Researcher: The target is a PRC-barrel domain protein from Roseobacteraceae: MLIRLRDLQTLSVESTDGAHHQVADLLARRDGTDVTHVATRLRRWFEGQGCAIRAAAFGAPDLSANVWPAAISEAEAGDAGSDGPVAVLCAPDALPDPADVAAAEDGSALAYLSAAEGAPVTGADGEAAGTVLDLIVDTEKRRVAMIVVNSGPGGTAHQRVIPAEALSKIDWNAGDLHLSCDASQVGEAPDLHELGDRIEGHWYNRVLAYYGFG

The starting binder is a nanobody, numbered sequentially: QVQLQESGGGLVQAGGSLRLSCAASGGSSIIPEMGWFRQAPGKEREFVAASTISEIDTYYADSVRGRFTISRDNAKNTVYLEMNSLKPEDTAVYYCAAETLVRDRSGKLKWETFWGQGTQVTVSS

The predicted pose of the binder on its target:
């Protein structure tokens, strides 16, 4: 399922015992598209801990019910650091530091995907292609599928989509994103408003074809 | 920086109703938790109600449960408090609160709470 990061961030985690955490963010490899963890907020009204939960525990999001099902209990979601098979790390009053989550896993650098908001996107020609407005996540493949950019100076209404295949350099945390194509190609790319409320596979294939990947 | 603007306060007779609104602006469009606190003269500020952005999780103080209803319009980043069966004891300044992630200078994401100016609710007997 292809879903906007902003829509995922509105979902409640549905655990196996009916308890709920709020989806806060996603962790990905800092220089790649692999989504590794869902960062959640434990329900503690105006004071709560943030937990990083392995993305493999999550099923298909249900936007009509505002939930993202996960194969964990509430206790497992909040009991990080030692015996939880899927909860990696929790932090008080914050999301876990990506470096600490990485250290608890394989040591590969991680970044929160929300850090990419507002990041400049640079074409292969060195010209500005726009700034990041949102990301589109493939929840089945657990990867960033596309980025959404504000294309054009001075606040044009266009929200252009760029497939992750067109990214030649990625640093989500530093906001350093480069394309394998020239910036001018983004200006005529498919617009997110053409997708309507759903991001279907045929729209994704149209995006890939426009950029020559399909 | 998140900015909160309350409206809808005023004077009402006991047993009456009011609807408070609070619109958020100036920050990320994602605000995971919004709610209401109140402070009567000479008393500590107290929790009233909160709602997560999913709206699945709502919570009420025992003193208002069954009389007050919190809701959100996420498209407008606005939270509402429907106050029914008002009592003189509900007289207070009502503060909107929003909690969201803020990146500090070191790059760490921390929960921060932002507050509105408050709106006066007065319930006459």
């Amino acid at each position: 399922m292809l879903i906007r990061l902003r829509d995922l961030q509105t979902l409640s985690v549905e655990s196996t015992d009916g308890a709920h955490h709020q989806v806060a963010d996603l962790l990905a490899r800092r220089d790649g598209t692999d989504v590794t963890h869902v960062a959640t907020r434990l329900r503690r009204w105006f004071e709560g801990q943030g937990c990083a939960i392995r993305a493999a525990a999550f099923g298909a999001p249900d936007l009509s019910a505002n939930v993202w099902p996960a194969a964990i209990s509430e206790a497992e979601a909040g009991d990080a650091g030692s015996d939880g098979p899927v909860a990696v790390l929790c932090a008080p009053d914050a999301l876990p530091d990506p470096a600490d989550v990485a250290a608890a896993e394989d040591g590969s650098a991680l970044a929160y995907l929300s850090a990419a908001e507002g990041a400049p996107v640079t074409g292969a020609d060195g010209e500005a292609a726009g700034t990041v407005l949102d990301l589109i996540v493939d929840t089945e493949k657990r990867r960033v599928a596309m980025i959404v950019v504000n294309s054009g100076p001075g606040g044009t209404a266009h929200q252009r989509v760029i497939p992750a295949e067109a990214l030649s350099k990625i640093d989500w945390n530093a906001g350093d994103l480069h394309l394998s194509c020239d910036a001018s190609q983004v200006g005529e790319a498919p617009d997110l408003h053409e997708l309507g409320d759903r991001i279907e596979g045929h729209w994704y294939n149209r995006v890939l074809a426009y950029y020559g990947f399909g | 920086q998140v900015q909160l603007q309350e409206s809808g306060g005023g004077l009402v007779q006991a047993g009456g109703s009011l609807r408070l609104s609070c619109a958020a602006s100036g920050g990320s469009s994602i605000i995971p938790e919004m709610g209401w606190f109140r402070q009567a003269p000479g008393k500590e500020r107290e929790f009233v109600a909160a709602s997560t952005i999913s709206e699945i999780d709502t919570y009420y103080a025992d003193s208002v449960r069954g009389r007050f209803t919190i809701s959100r319009d996420n498209a407008k980043n606005t939270v509402y408090l429907e106050m029914n069966s008002l009592k003189p004891e509900d007289t207070a300044v009502y503060y909107c609160a929003a909690e969201t992630l803020v990146r500090d200078r070191s790059g760490k994401l921390k929960w921060e709470t932002f507050w509105g100016q408050g709106t006066q609710v007065t319930v006459s007997s």

Where does it sit?

Modeller: Its three CDR loops and some framework cover target helices, strands and loops, on a surface mixing charged, polar and hydrophobic side chains. All structures and binding outcomes here are computer predictions, not measurements.

Researcher: Each trial edits the running best. Does Asp57 to Phe, in CDR2, weaken or strengthen binding?

Modeller: It weakens predicted binding greatly. Asp57 forms a salt bridge with target Arg43, and with Phe the binder has no reliable placement. Trading a small charged group for a bulky ring may be responsible.

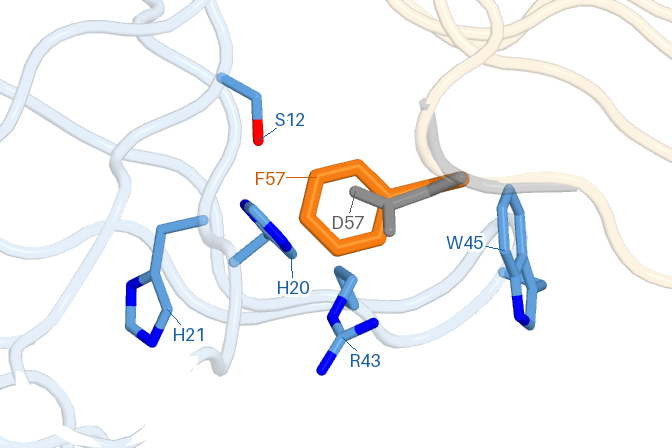
Asp57 to Phe, laid onto the earlier pose near target Ser12, His20 and Arg43, with the old side chain gray, the new orange and target residues blue. Dashes in these pictures mark polar contacts in a single prediction; the text follows the consensus of the predictions, so the two can differ.

Researcher: Can I order Ser54 to Gln, also in CDR2, without losing binding?

Modeller: No, predicted binding drops. Ser54 rests against target Ser12, and its backbone hydrogen-bonds to target Asn66. The variant's pose is uncertain, but Gln may be too long here.

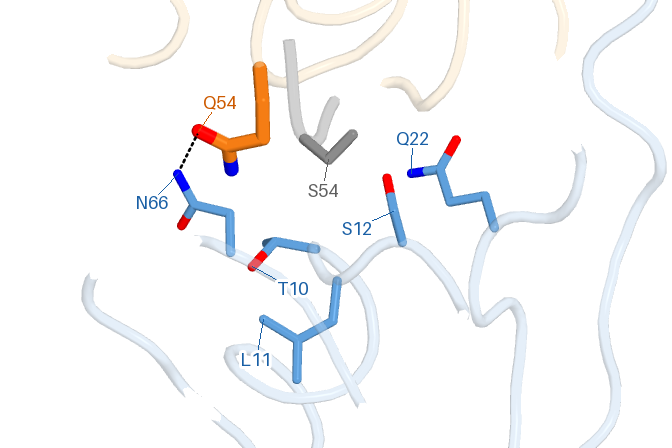
Ser54 to Gln, with target Thr10, Ser12 and Asn66.

Researcher: Is the binder improved by Ile56 to Asp, in the same loop?

Modeller: It appears not; predicted binding worsens sharply. Ile56 lies against target His20 and Asn66. No dependable pose emerges with Asp, perhaps because a charge is costly to bury where hydrocarbon fits.

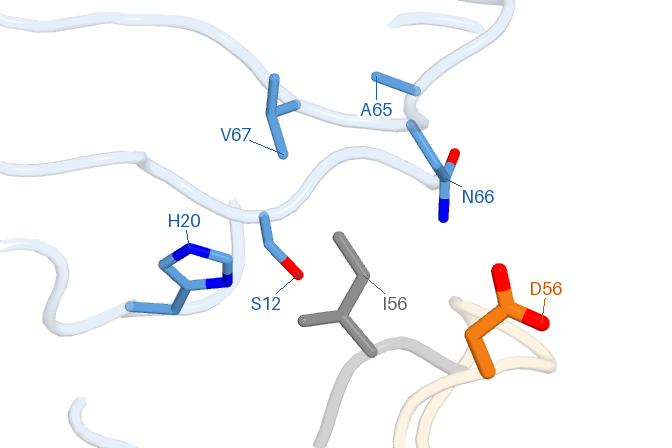
Ile56 to Asp, with target His20 and Asn66.

Researcher: Could you tell me whether Thr52 to Tyr, in CDR2, tends to improve or spoil binding?

Modeller: It is predicted to spoil it badly. Thr52 only grazes target Gln22, and the variant cannot be placed with confidence. A light contact need not mean room for a ring.

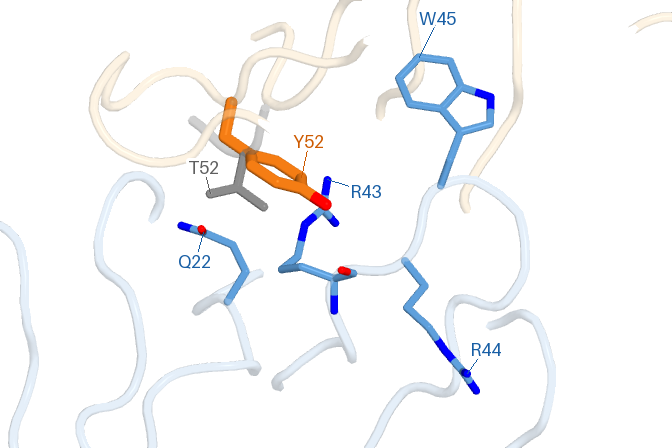
Thr52 to Tyr, with target Gln22, Arg43 and Trp45.

Researcher: Imagine the running best with only Ala98 to Leu, in CDR3. How would affinity compare?

Modeller: Predicted affinity is comparable. Both side chains merely brush target Phe46. Binder Thr52 and Tyr59 gain contact with target Arg43, while binder Glu33 loses target Trp45. The starting design remains the running best.

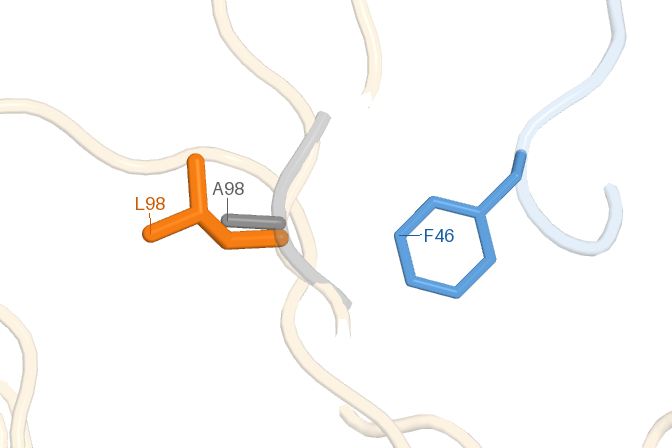
Ala98 to Leu, with target Phe46.

Researcher: Does Ser54 to Lys weaken or strengthen binding?

Modeller: It weakens it greatly in the prediction, leaving no trustworthy pose. Like Gln, Lys probably overfills the space beside target Ser12 and Asn66, and its charge may add a penalty.

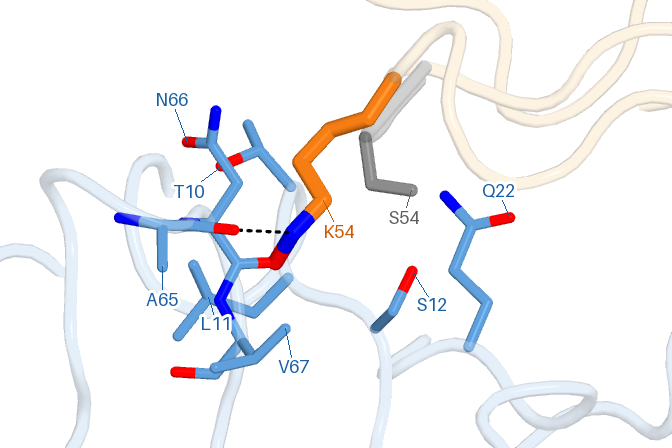
Ser54 to Lys, with target Ser12, Gln22 and Asn66.

Researcher: Can I order Leu101 to Ile, in CDR3, without losing binding?

Modeller: Yes, predicted binding holds steady. Ile keeps the hydrophobic contact with target Leu95 and adds target Ala24. The similarly sized side chains seem interchangeable, and Leu stays.

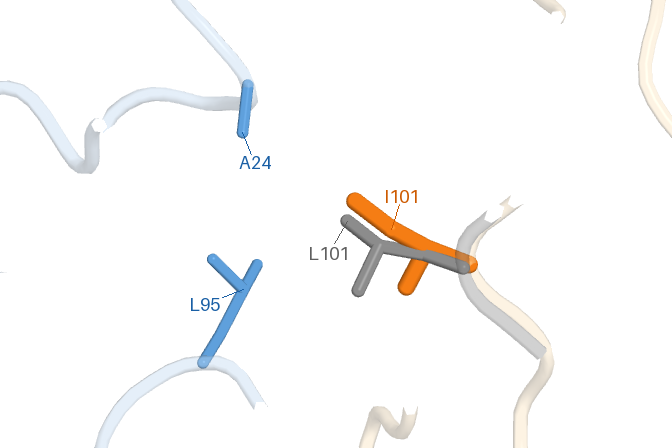
Leu101 to Ile, with target Ala24 and Leu95.

Researcher: Is the binder improved by Ala97 to Trp, at the base of CDR3?

Modeller: It appears not; predicted binding hardly changes. Trp contacts target Phe46 as Ala does. Binder Phe47 gains that same partner while binder Glu99 and Thr113 lose it, so the changes may cancel. Ala stays.

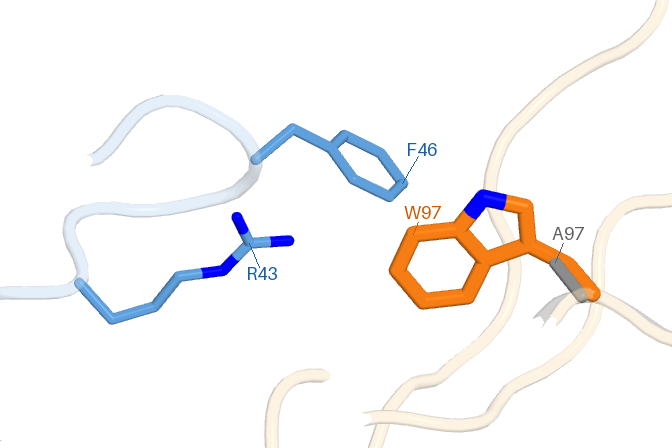
Ala97 to Trp, with target Arg43 and Phe46.

Researcher: Does Leu109 to Phe, in CDR3, tend to improve or spoil binding?

Modeller: It is predicted to improve it, and becomes the running best. Phe keeps the backbone hydrogen bond to target Leu95 and the packing against target Leu95 and Tyr112, and also reaches target Ala115. Binder Arg103 gains hydrogen bonds to target Asn173, and binder Lys108 a salt bridge with target Asp97. The benefit may therefore come from how the whole loop settles.

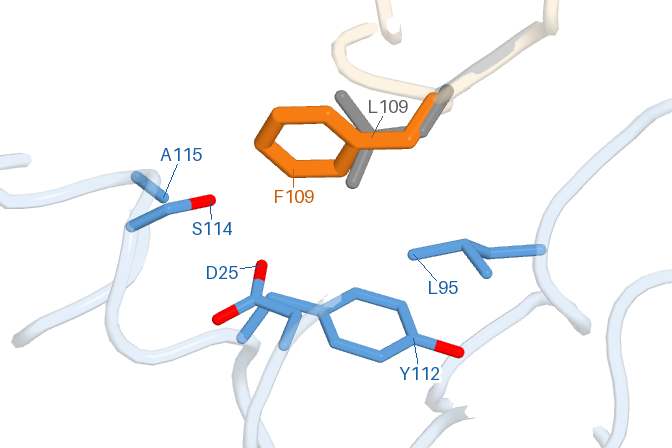
Leu109 to Phe, with target Leu95, Tyr112 and Ala115.

Researcher: Imagine that running best with only Leu101 to Trp. How would affinity compare?

Modeller: Predicted affinity is lower. Trp touches target Ala24 and Leu95, just as Ile does, so the contacts don't explain the drop. Its bulk may strain the loop.

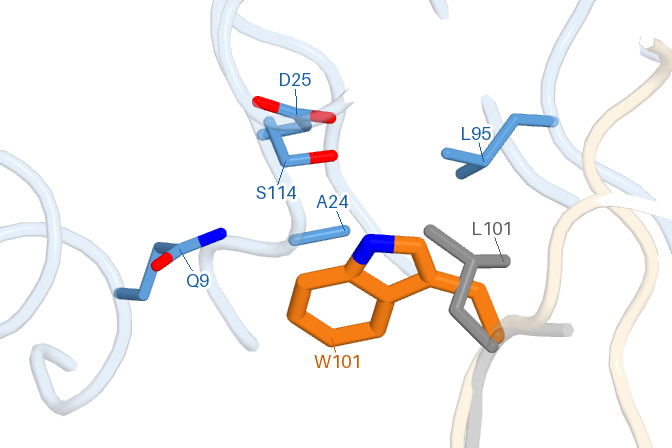
Leu101 to Trp, with target Ala24, Asp25 and Leu95.

Researcher: Does Trp111 to Phe, in CDR3, weaken or strengthen binding?

Modeller: It strengthens predicted binding and is carried forward. Both rings lie against target Arg41, Asp93, Ala94 and Leu95, with a backbone hydrogen bond to that Asp93. Phe trades target Ala24 for Gly50. The smaller ring may fit more comfortably.

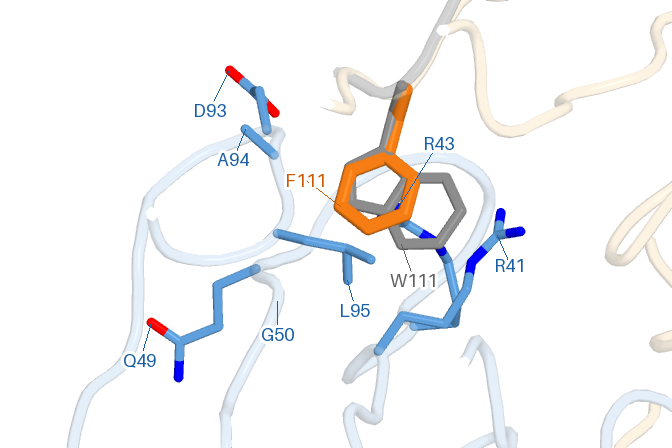
Trp111 to Phe, with target Arg41, Gly50, Asp93 and Leu95.

Researcher: Can I order Ser54 to Leu without losing binding?

Modeller: No, binding is expected to drop. Leu touches target Asn66 but loses the hydrogen bond to it and the contact with target Ser12. Binder Ile56 also loses that Asn66, though binder Thr52 gains target Gln22. Polar, charged and hydrophobic replacements all fare worse, suggesting that size is the problem.

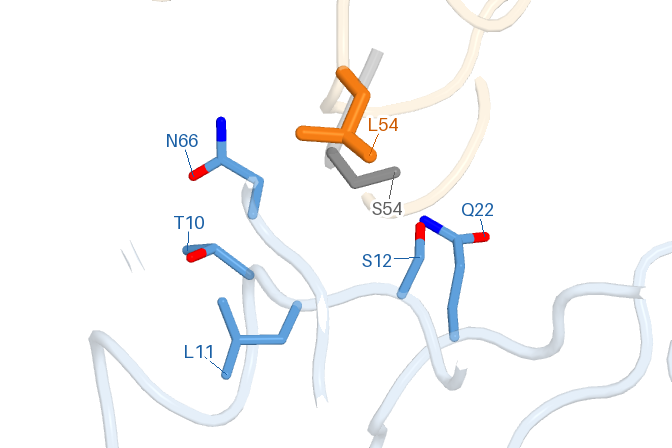
Ser54 to Leu, with target Ser12, Gln22 and Asn66.

Researcher: Is the binder improved by Phe109 to Glu?

Modeller: It appears not; predicted binding is about the same, so Phe stays. Glu retains the backbone bond and the packing on target Leu95 and Tyr112. It loses target Ala115 and sits near the like charge of target Asp25, but hydrogen-bonds to target Ser114. Binder Arg103 also switches from target Asn173 to that serine. These polar contacts may compensate, so a ring seems optional here.

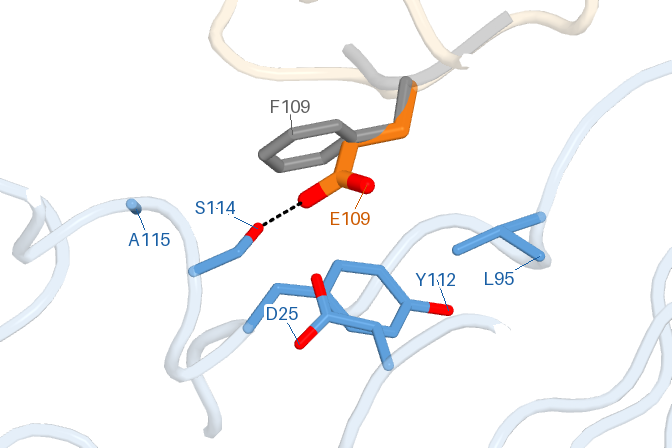
Phe109 to Glu, with target Asp25, Leu95, Tyr112 and Ser114.

Researcher: Does Phe111 to Asn tend to improve or spoil binding?

Modeller: It is predicted to spoil it severely. Asn keeps the backbone bond to target Asp93 and adds another hydrogen bond there, but loses target Arg41, Gly50, Ala94 and Leu95. Binder Phe109 also loses target Ala115. The new bond apparently cannot replace the ring's broad packing.

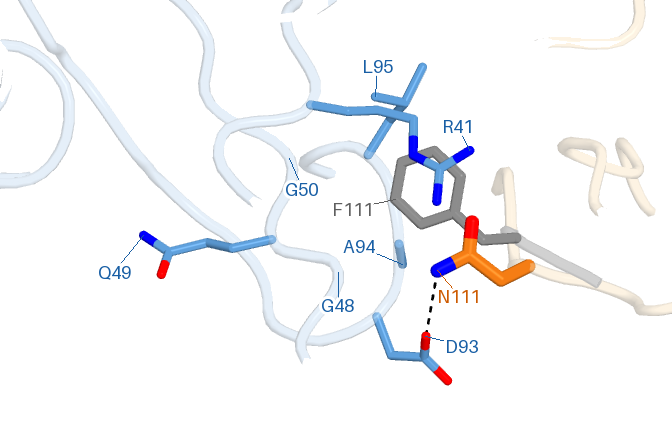
Phe111 to Asn, with target Arg41, Asp93 and Leu95.

Researcher: Imagine the running best with only Phe111 to Ile. How would affinity compare?

Modeller: Predicted affinity is lower, though it falls less than with Asn. Ile keeps the backbone bond and touches target Arg41, Asp93 and Ala94, but misses target Gly50 and Leu95. Hydrophobicity alone seems insufficient without a ring's flat reach.

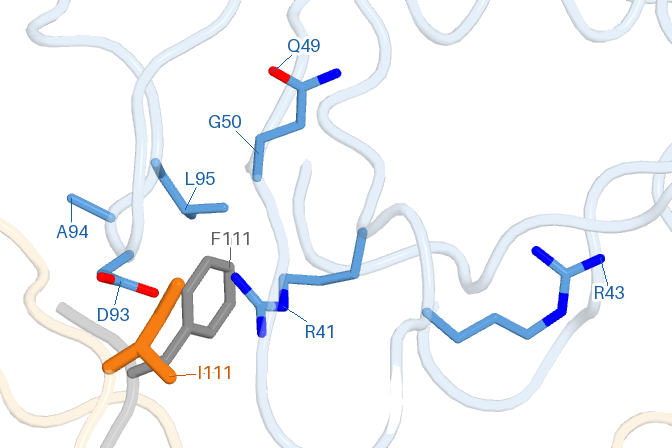
Phe111 to Ile, with target Arg41, Gly50, Ala94 and Leu95.

Researcher: Does Pro32 to Phe, in CDR1, weaken or strengthen binding?

Modeller: It strengthens predicted binding and becomes the running best. Pro only skims target Gln22, whereas Phe nestles against target Gln9, Gln22 and Ala24, probably filling unused space. The backbone of binder Ser28 also gains a hydrogen bond to target Arg6, and framework Phe37 reaches target Trp45.

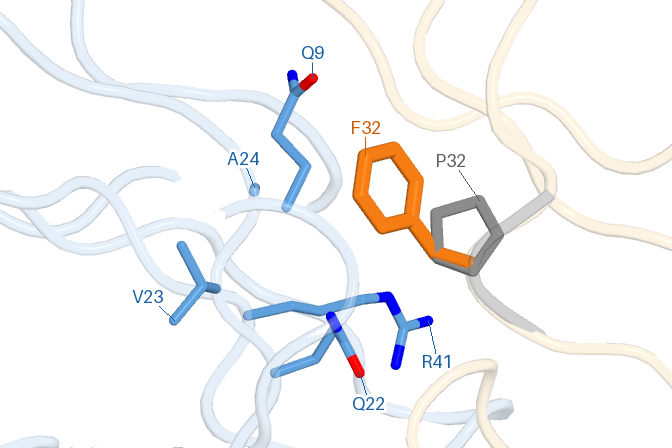
Pro32 to Phe, with target Gln9, Gln22 and Ala24.

Researcher: Which design is best overall?

Modeller: The one combining Leu109 to Phe, Trp111 to Phe and Pro32 to Phe. It has a confident modelled interface and far better predicted binding than the start: QVQLQESGGGLVQAGGSLRLSCAASGGSSIIFEMGWFRQAPGKEREFVAASTISEIDTYYADSVRGRFTISRDNAKNTVYLEMNSLKPEDTAVYYCAAETLVRDRSGKFKFETFWGQGTQVTVSS

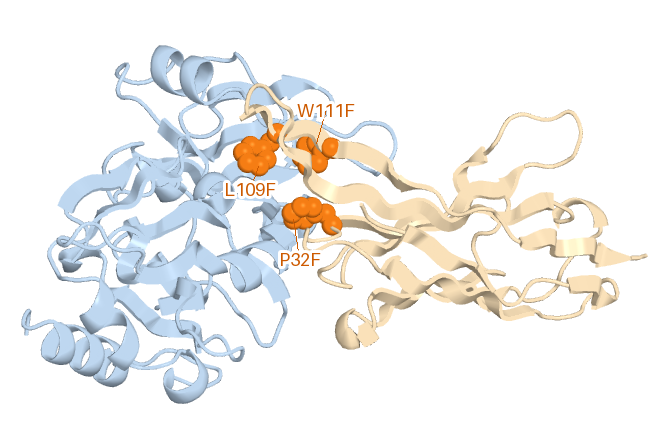
The final complex, with the target pale blue, the binder pale orange and the changed side chains as orange spheres.

Researcher: What does this target want from a binder?

Modeller: The predictions favor Phe at binder position 111, against target Arg41 and the Asp93 to Leu95 loop, and Phe at 32, against target Gln9, Gln22 and Ala24. Positions 109 and 111 also hold that target loop through backbone hydrogen bonds. At 109, Phe and Glu do comparably well, and 101 suits Leu or Ile beside target Leu95. Binder Glu33 and Glu99 form salt bridges with target Arg41, and framework Phe37 and Phe47 meet target Trp45, though no trial tests those residues.

In CDR2, the predictions favor keeping small Thr52 and Ser54, hydrophobic Ile56 and polar Asp57. That aspartate ends up hydrogen-bonded to target Ser12 instead of paired with target Arg43, so its value may go beyond one salt bridge. Extra bulk at binder positions 97 or 98 brings no predicted gain. The changes to avoid are larger side chains at 52, 54 or 57, Asp at 56, Trp at 101 and loss of the aromatic ring at 111.